# Changes to a minibinder against heat shock protein 15

The target was heat shock protein 15 from Gammaproteobacteria.

Target sequence: MSGVRLDKWLWAARFFKTRALAKKAIEGGKVHYDGARAKTSKAVEVGARIRVPQGWDTWEVEVVALSDQRRGAPEARALYRETPESEARRAREAEQRRQANQAMQHPLKRPDKKQRREIKRFMRGE

Starting binder sequence: HHIPSLEALPTFINVYKKFLEMIETSGDDDKAVEEFKKMVIEAAKEKGVSEEDMQALYEAVENNGTVPVHFVSPETGEEAILMMDNADFDELAQ

Modelled complex:
């Protein structure tokens, strides 16, 4: 498959809801390609390393496959693999957050199952 | 950094649902994103919820990130700061 543009690849990999949002993130300097600030027209190559915001962290992923189509989440996850360096950095940062949370009155955590249920009740119109 | 209240979430999710519908039915993603940003501000004003809260929630979508949300349990009154992301918004929008 010939090169897919970076904004399209990011959308196909489901890092962004639309190519427009991917383009905004690239233009805003939030995405790096092989260590440099990326351009939206950059053609993606298998083996490239992309730094992209995901959740609390910035992830670094290696491109495993190219796609110009946005499919389901399993297919999107097959397009990339997080680098070992990214995993290690995120683990260190998560441990730092865990230690900081122990000092906080309100530790920062994802909603647990009970909290998700309470949020859904709240959404239904308490 | 600003921490939105859970009380903004129903208003935000309603706007987020409309955004998801627009990208499903429209071929113009740029227009859908611009309209989403506009609706976030307008809904905050209409419903009397914090614009800052709504903007922070919107930014989690724009940046593919998380956002802390201040939660007070209706059952126990316990407070928490919950980290929510796009997957949480998608679940709530169903």
């Amino acid at each position: 498959m010939s090169g897919v543009r970076l904004d399209k690849w990011l959308w196909a990999a489901r890092f962004f809801k639309t190519r427009a949002l991917a383009k905004k993130a690239i233009e805003g300097g939030k995405v790096h390609y092989d260590g440099a600030r990326a351009k939206t027209s950059k053609a993606v190559e298998v083996g490239a390393r992309i730094r992209v915001p995901q959740g609390w962290d910035t992830w670094e992923v290696e491109v495993v496959a190219l796609s110009d189509q946005r499919r389901g989440a399993p297919e999107a996850r097959a397009l990339y693999r997080e680098t070992p360096e990214s995993e290690a950095r995120r683990a260190r940062e998560a441990e730092q957050r865990r230690q900081a949370n122990q000092a906080m009155q309100h530790p920062l955590k994802r909603p647990d199952k009970k909290q998700r249920r309470e949020i859904k009740r709240f959404m239904r119109g308490e | 950094h600003h921490i939105p209240s859970l009380e903004a979430l129903p208003t935000f999710i309603n706007v987020y649902k409309k955004f998801l519908e627009m990208i499903e039915t429209s071929g113009d993603d740029d227009k859908a994103v611009e309209e989403f940003k506009k609706m976030v501000i307008e809904a905050a004003k209409e419903k009397g919820v914090s614009e800052e809260d709504m903007q922070a929630l919107y930014e989690a979508v724009e940046n593919n990130g998380t956002v802390p949300v201040h939660f007070v349990s209706p059952e126990t009154g316990e407070e928490a700061i919950l980290m929510m992301d796009n997957a949480d918004f998608d679940e709530l929008a169903q």

All structures, and every verdict on whether a change strengthened, weakened or maintained binding, were computed rather than measured.

## The first strand and the two leading helices

In the P68L mutant, predicted recognition of the target was poorer than in the starting design. Pro68, in the binder's first strand, had made no stable contact. Leucine reached the target's Trp56 and Leu108, but the binder's Met83 lost its packing against Leu108 and Lys109, so the larger side chain may have crowded a useful neighbor.

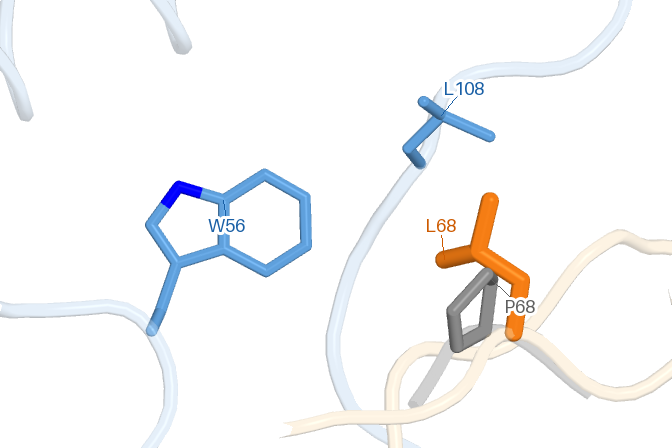
P68L beside target Trp56 and Leu108, with the old side chain gray, the new one orange and target residues blue. Dashes in these pictures mark polar contacts in a single prediction; the description keeps to bonds found in a majority of the models.

As a result of L6I, predicted affinity was neither gained nor lost. Both side chains rested against the target's Ile119 and Phe122 from the first helix, suggesting that this hydrophobic patch accepted either branching pattern.

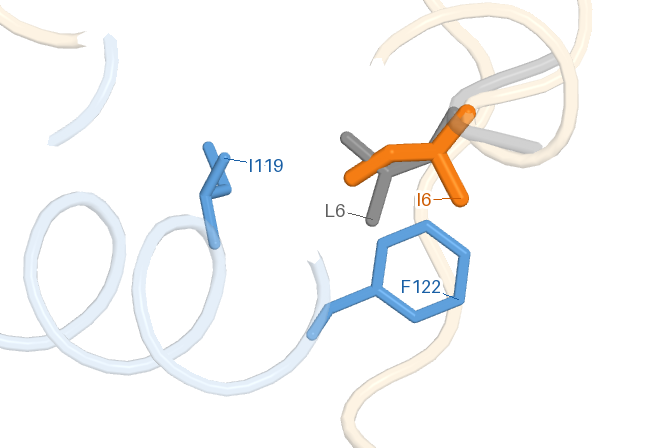
L6I with target Ile119 and Phe122.

With D30E in place, predicted binding rose. Asp30, in the second helix, had only grazed the target's Ala20. Glutamate packed against it and formed a salt bridge with target Lys23, probably because the extra methylene carried the charge far enough. This mutant became the working design.

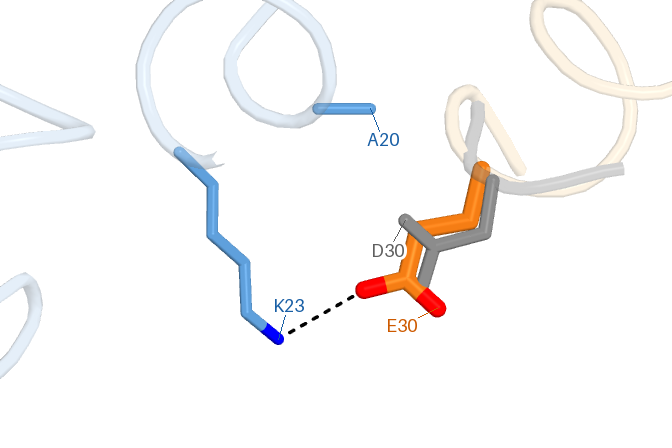
D30E with target Ala20 and Lys23.

## The strands and the helical flank

In the M83K mutant, modelled recognition was weaker than in the working design. From the second strand, methionine had packed against the target's Trp56, Leu108 and Lys109. Lysine kept the backbone hydrogen bond to Lys109 but stopped packing against that residue, which may account for the decline.

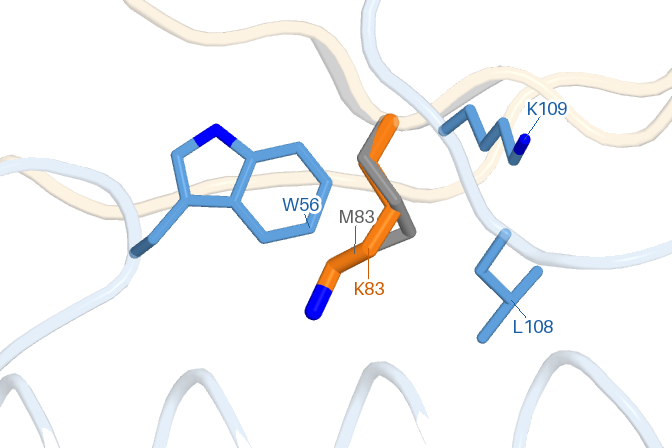
M83K with target Trp56, Leu108 and Lys109.

F71M brought no appreciable gain or loss in computed affinity. Phe71, in the first strand, had lain against the target's Gln115, Glu118 and Ile119. Methionine retained the latter two, so an aromatic ring seemed dispensable here.

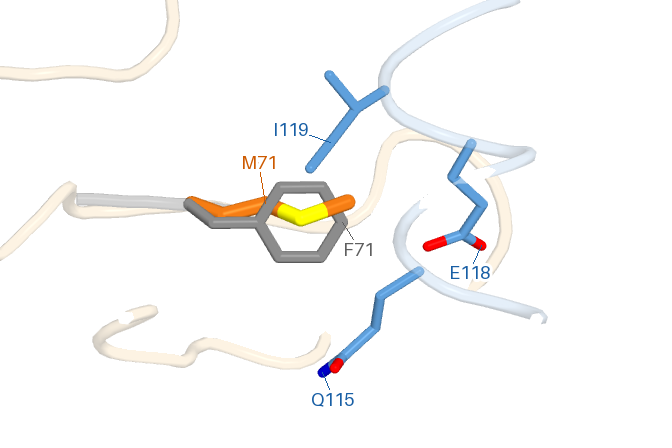
F71M with target Gln115, Glu118 and Ile119.

With E62D in place, predicted binding fell. Glu62, in the third helix, had packed against the target's Leu21 and Lys24. The shorter aspartate formed a salt bridge with Lys24 but no longer reached Leu21, and that nonpolar contact was apparently worth more than the new charge pair.

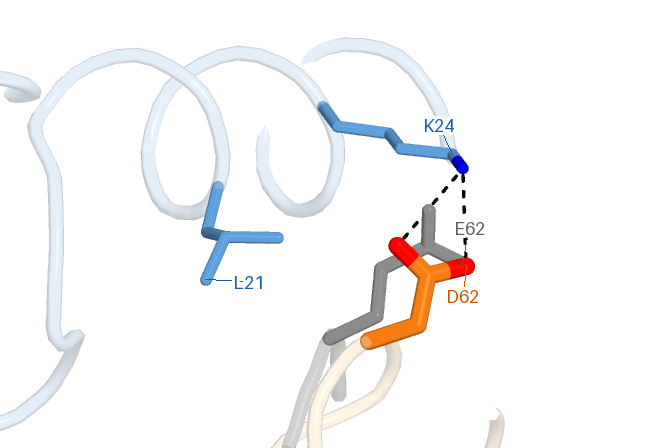
E62D with target Leu21 and Lys24.

In the D29F mutant, predicted recognition was far poorer, and no reliable complex emerged. Asp29, in the second helix, had touched the target's Thr18 and hydrogen-bonded to the backbone of Arg19 and Ala20. A carboxylate suits exposed backbone amides at the start of a helix, whereas a bulky phenyl ring could not have replaced those bonds.

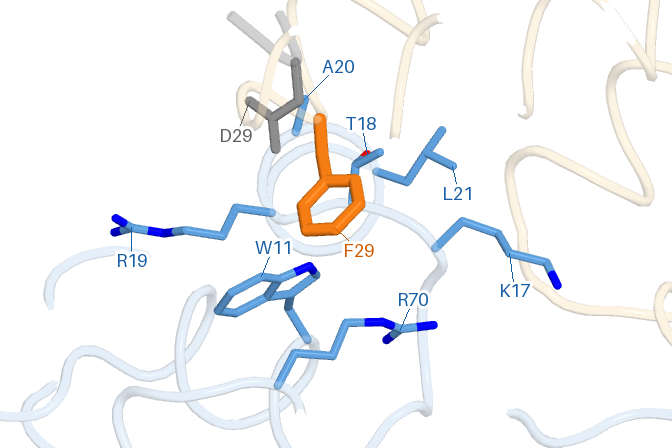
D29F laid onto the earlier design's pose, near target Thr18, Arg19, Ala20 and Leu21.

## Around the target's Trp56 and Leu108

As a result of T66G, the design gained predicted affinity. Thr66, in a binder loop, had packed against the target's Gly55 and Trp56. Glycine instead made a backbone-to-backbone hydrogen bond with Gly55, while the binder's Pro68 settled against Trp56 and its Ile81 gained a backbone bond to target Lys109. Removing the side chain plausibly let the main chains draw closer. The working design now carried D30E/T66G.

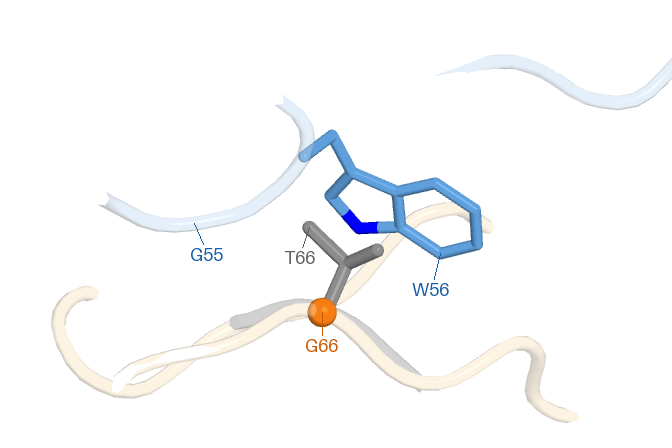
T66G with target Gly55 and Trp56.

With P68L placed in this new background, predicted binding fell steeply, leaving no trustworthy pose. Proline now packed against the target's Trp56, so the change removed an established contact. A closer fit may also have left even less room for leucine than before.

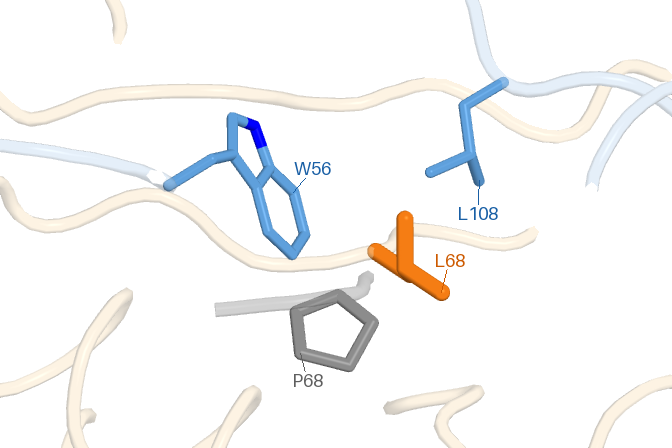
P68L with target Trp56 and Leu108.

When M83K was likewise repeated, modelled recognition matched that of the working design. This time lysine kept methionine's packing against the target's Trp56, Leu108, Lys109 and Arg110, along with the backbone bond, although its charge lay near target Arg97. Across both backgrounds, the outcome seemed to follow whether the packing survived. Methionine was retained.

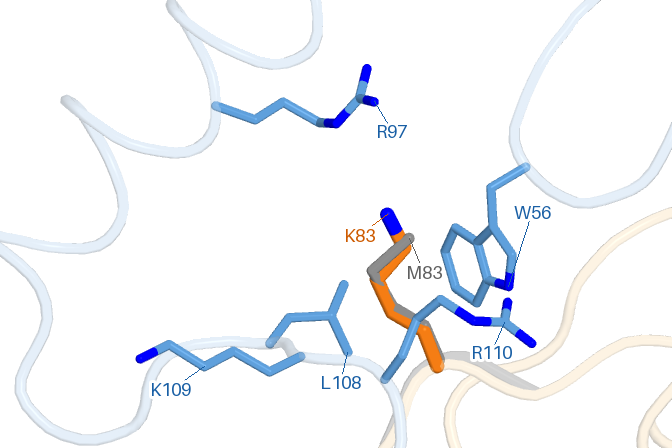
M83K with target Trp56, Arg97, Leu108, Lys109 and Arg110.

As a result of L82R, some predicted affinity was lost. Leu82, in the second strand, had touched the target's Pro111. Arginine kept this contact, reached Lys109 and hydrogen-bonded to Gln115. However, the binder's Ile81 lost its backbone bond to Lys109 and its Met83 slipped off Leu108, suggesting that the new contacts came at the expense of the strand's seating.

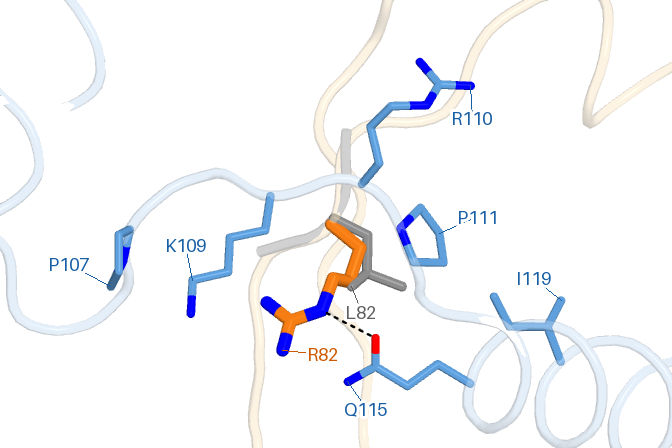
L82R with target Lys109, Pro111 and Gln115.

## Contacts with the target's Leu21, Leu108 and terminal helix

With V33K in place, predicted binding dropped sharply, and the complex could not be modelled with confidence. Val33, in the second helix, had packed against the target's Leu21. A long, positive side chain was probably a poor substitute at a nonpolar contact surrounded by basic target residues.

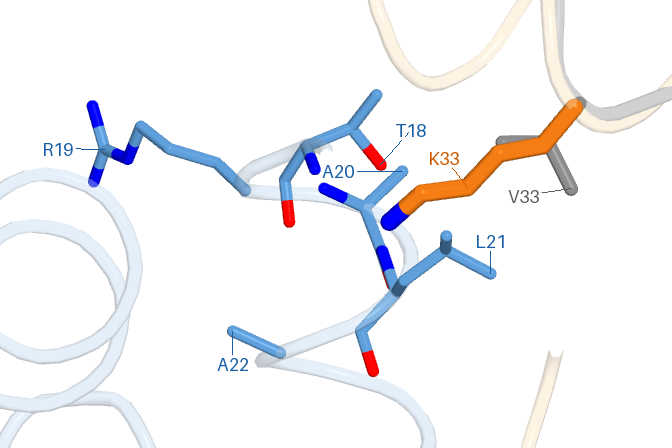
V33K laid onto the earlier design's pose, near target Arg19, Ala20 and Leu21.

In the I81D mutant, computed recognition was much poorer than in the working design. Aspartate preserved this strand position's backbone bond to the target's Lys109 but lost isoleucine's packing against Leu108. Elsewhere, the binder's N-terminus picked up contacts while its Asp29 and Glu30 lost some. Putting a charge against a leucine may have shifted the whole binder.

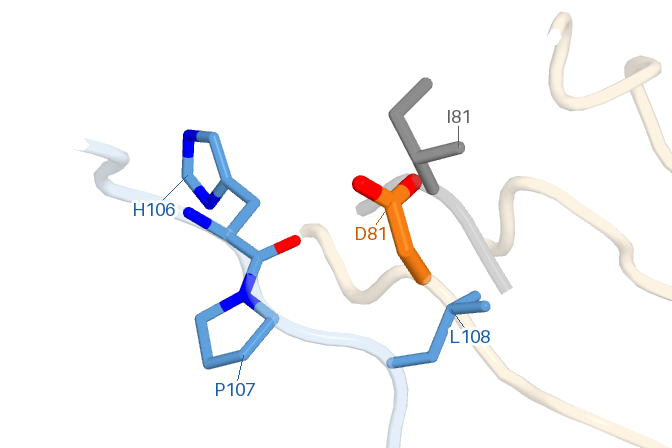
I81D with target His106, Pro107 and Leu108.

I13S caused a large loss of predicted affinity, with no dependable binding pose. Ile13, in the first helix, had packed against the target's Met123. Small, polar serine presumably left that methionine uncovered, and may also have loosened the binder's own helix packing.

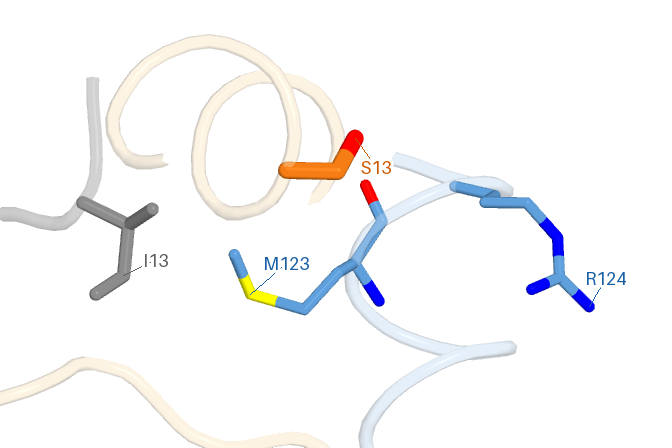
I13S laid onto the earlier design's pose, near target Met123 and Arg124.

With P10A in place, predicted binding rose. Pro10, in the first helix, had touched the target's Phe122, Met123 and Glu126. Alanine touched only Phe122, but the binder's Glu7 and Pro74 now packed against that ring too. The contacts alone did not clearly explain the gain; replacing proline with a helix-favoring residue may have steadied the helix. The change joined the working design.

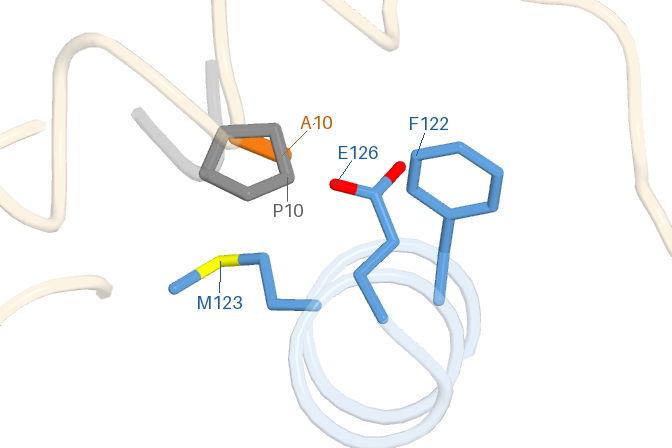
P10A with target Phe122, Met123 and Glu126.

In the E75V mutant, predicted recognition was about equal to that of the working design. Glu75, in a binder loop, had formed a salt bridge with the target's Arg121 while pressing against the like-charged Glu118. Valine scarcely reached Glu118 and gave up both the attraction and the repulsion, which may have cancelled. Glutamate stayed.

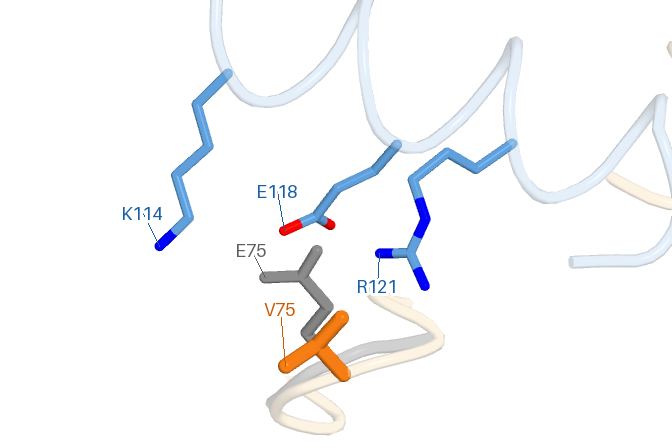
E75V with target Lys114, Glu118 and Arg121.

## What the target asks of a binder

The best design carried P10A/D30E/T66G. It was predicted to bind far better than the starting design, with a confidently modelled interface.

Final binder sequence: HHIPSLEALATFINVYKKFLEMIETSGDDEKAVEEFKKMVIEAAKEKGVSEEDMQALYEAVENNGGVPVHFVSPETGEEAILMMDNADFDELAQ

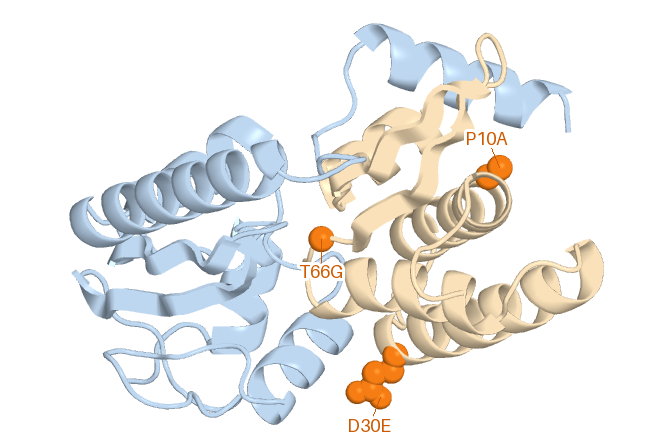
The whole final complex, with the target pale blue, the binder pale orange and side chains that differ from the start as orange spheres.

The predictions favored hydrophobic binder residues against the target's nonpolar side chains: Ile13 on Met123, Val33 on Leu21, Ile81 on Leu108 and Pro68 on Trp56. Along the target's terminal helix, binder position 6 accepted leucine or isoleucine, position 71 accepted phenylalanine or methionine, and position 10 preferred alanine to proline.

They also favored close backbone pairing, with binder Gly66 bonded to target Gly55, and binder Ile81 and Met83 to target Lys109. Acidic binder residues needed the right reach: Asp29 for the target backbone at Arg19, and Glu62 to span Leu21 and Lys24. Glutamate was preferred at position 30, although its salt bridge to Lys23 was not seen in the final model.

The models argued against polar or charged replacements at binder positions 13, 33 and 81, a bulky ring at 29, leucine at 68 and arginine at 82. Lysine at 83 was at best neutral. New contacts tended not to pay when they displaced existing packing or backbone hydrogen bonds.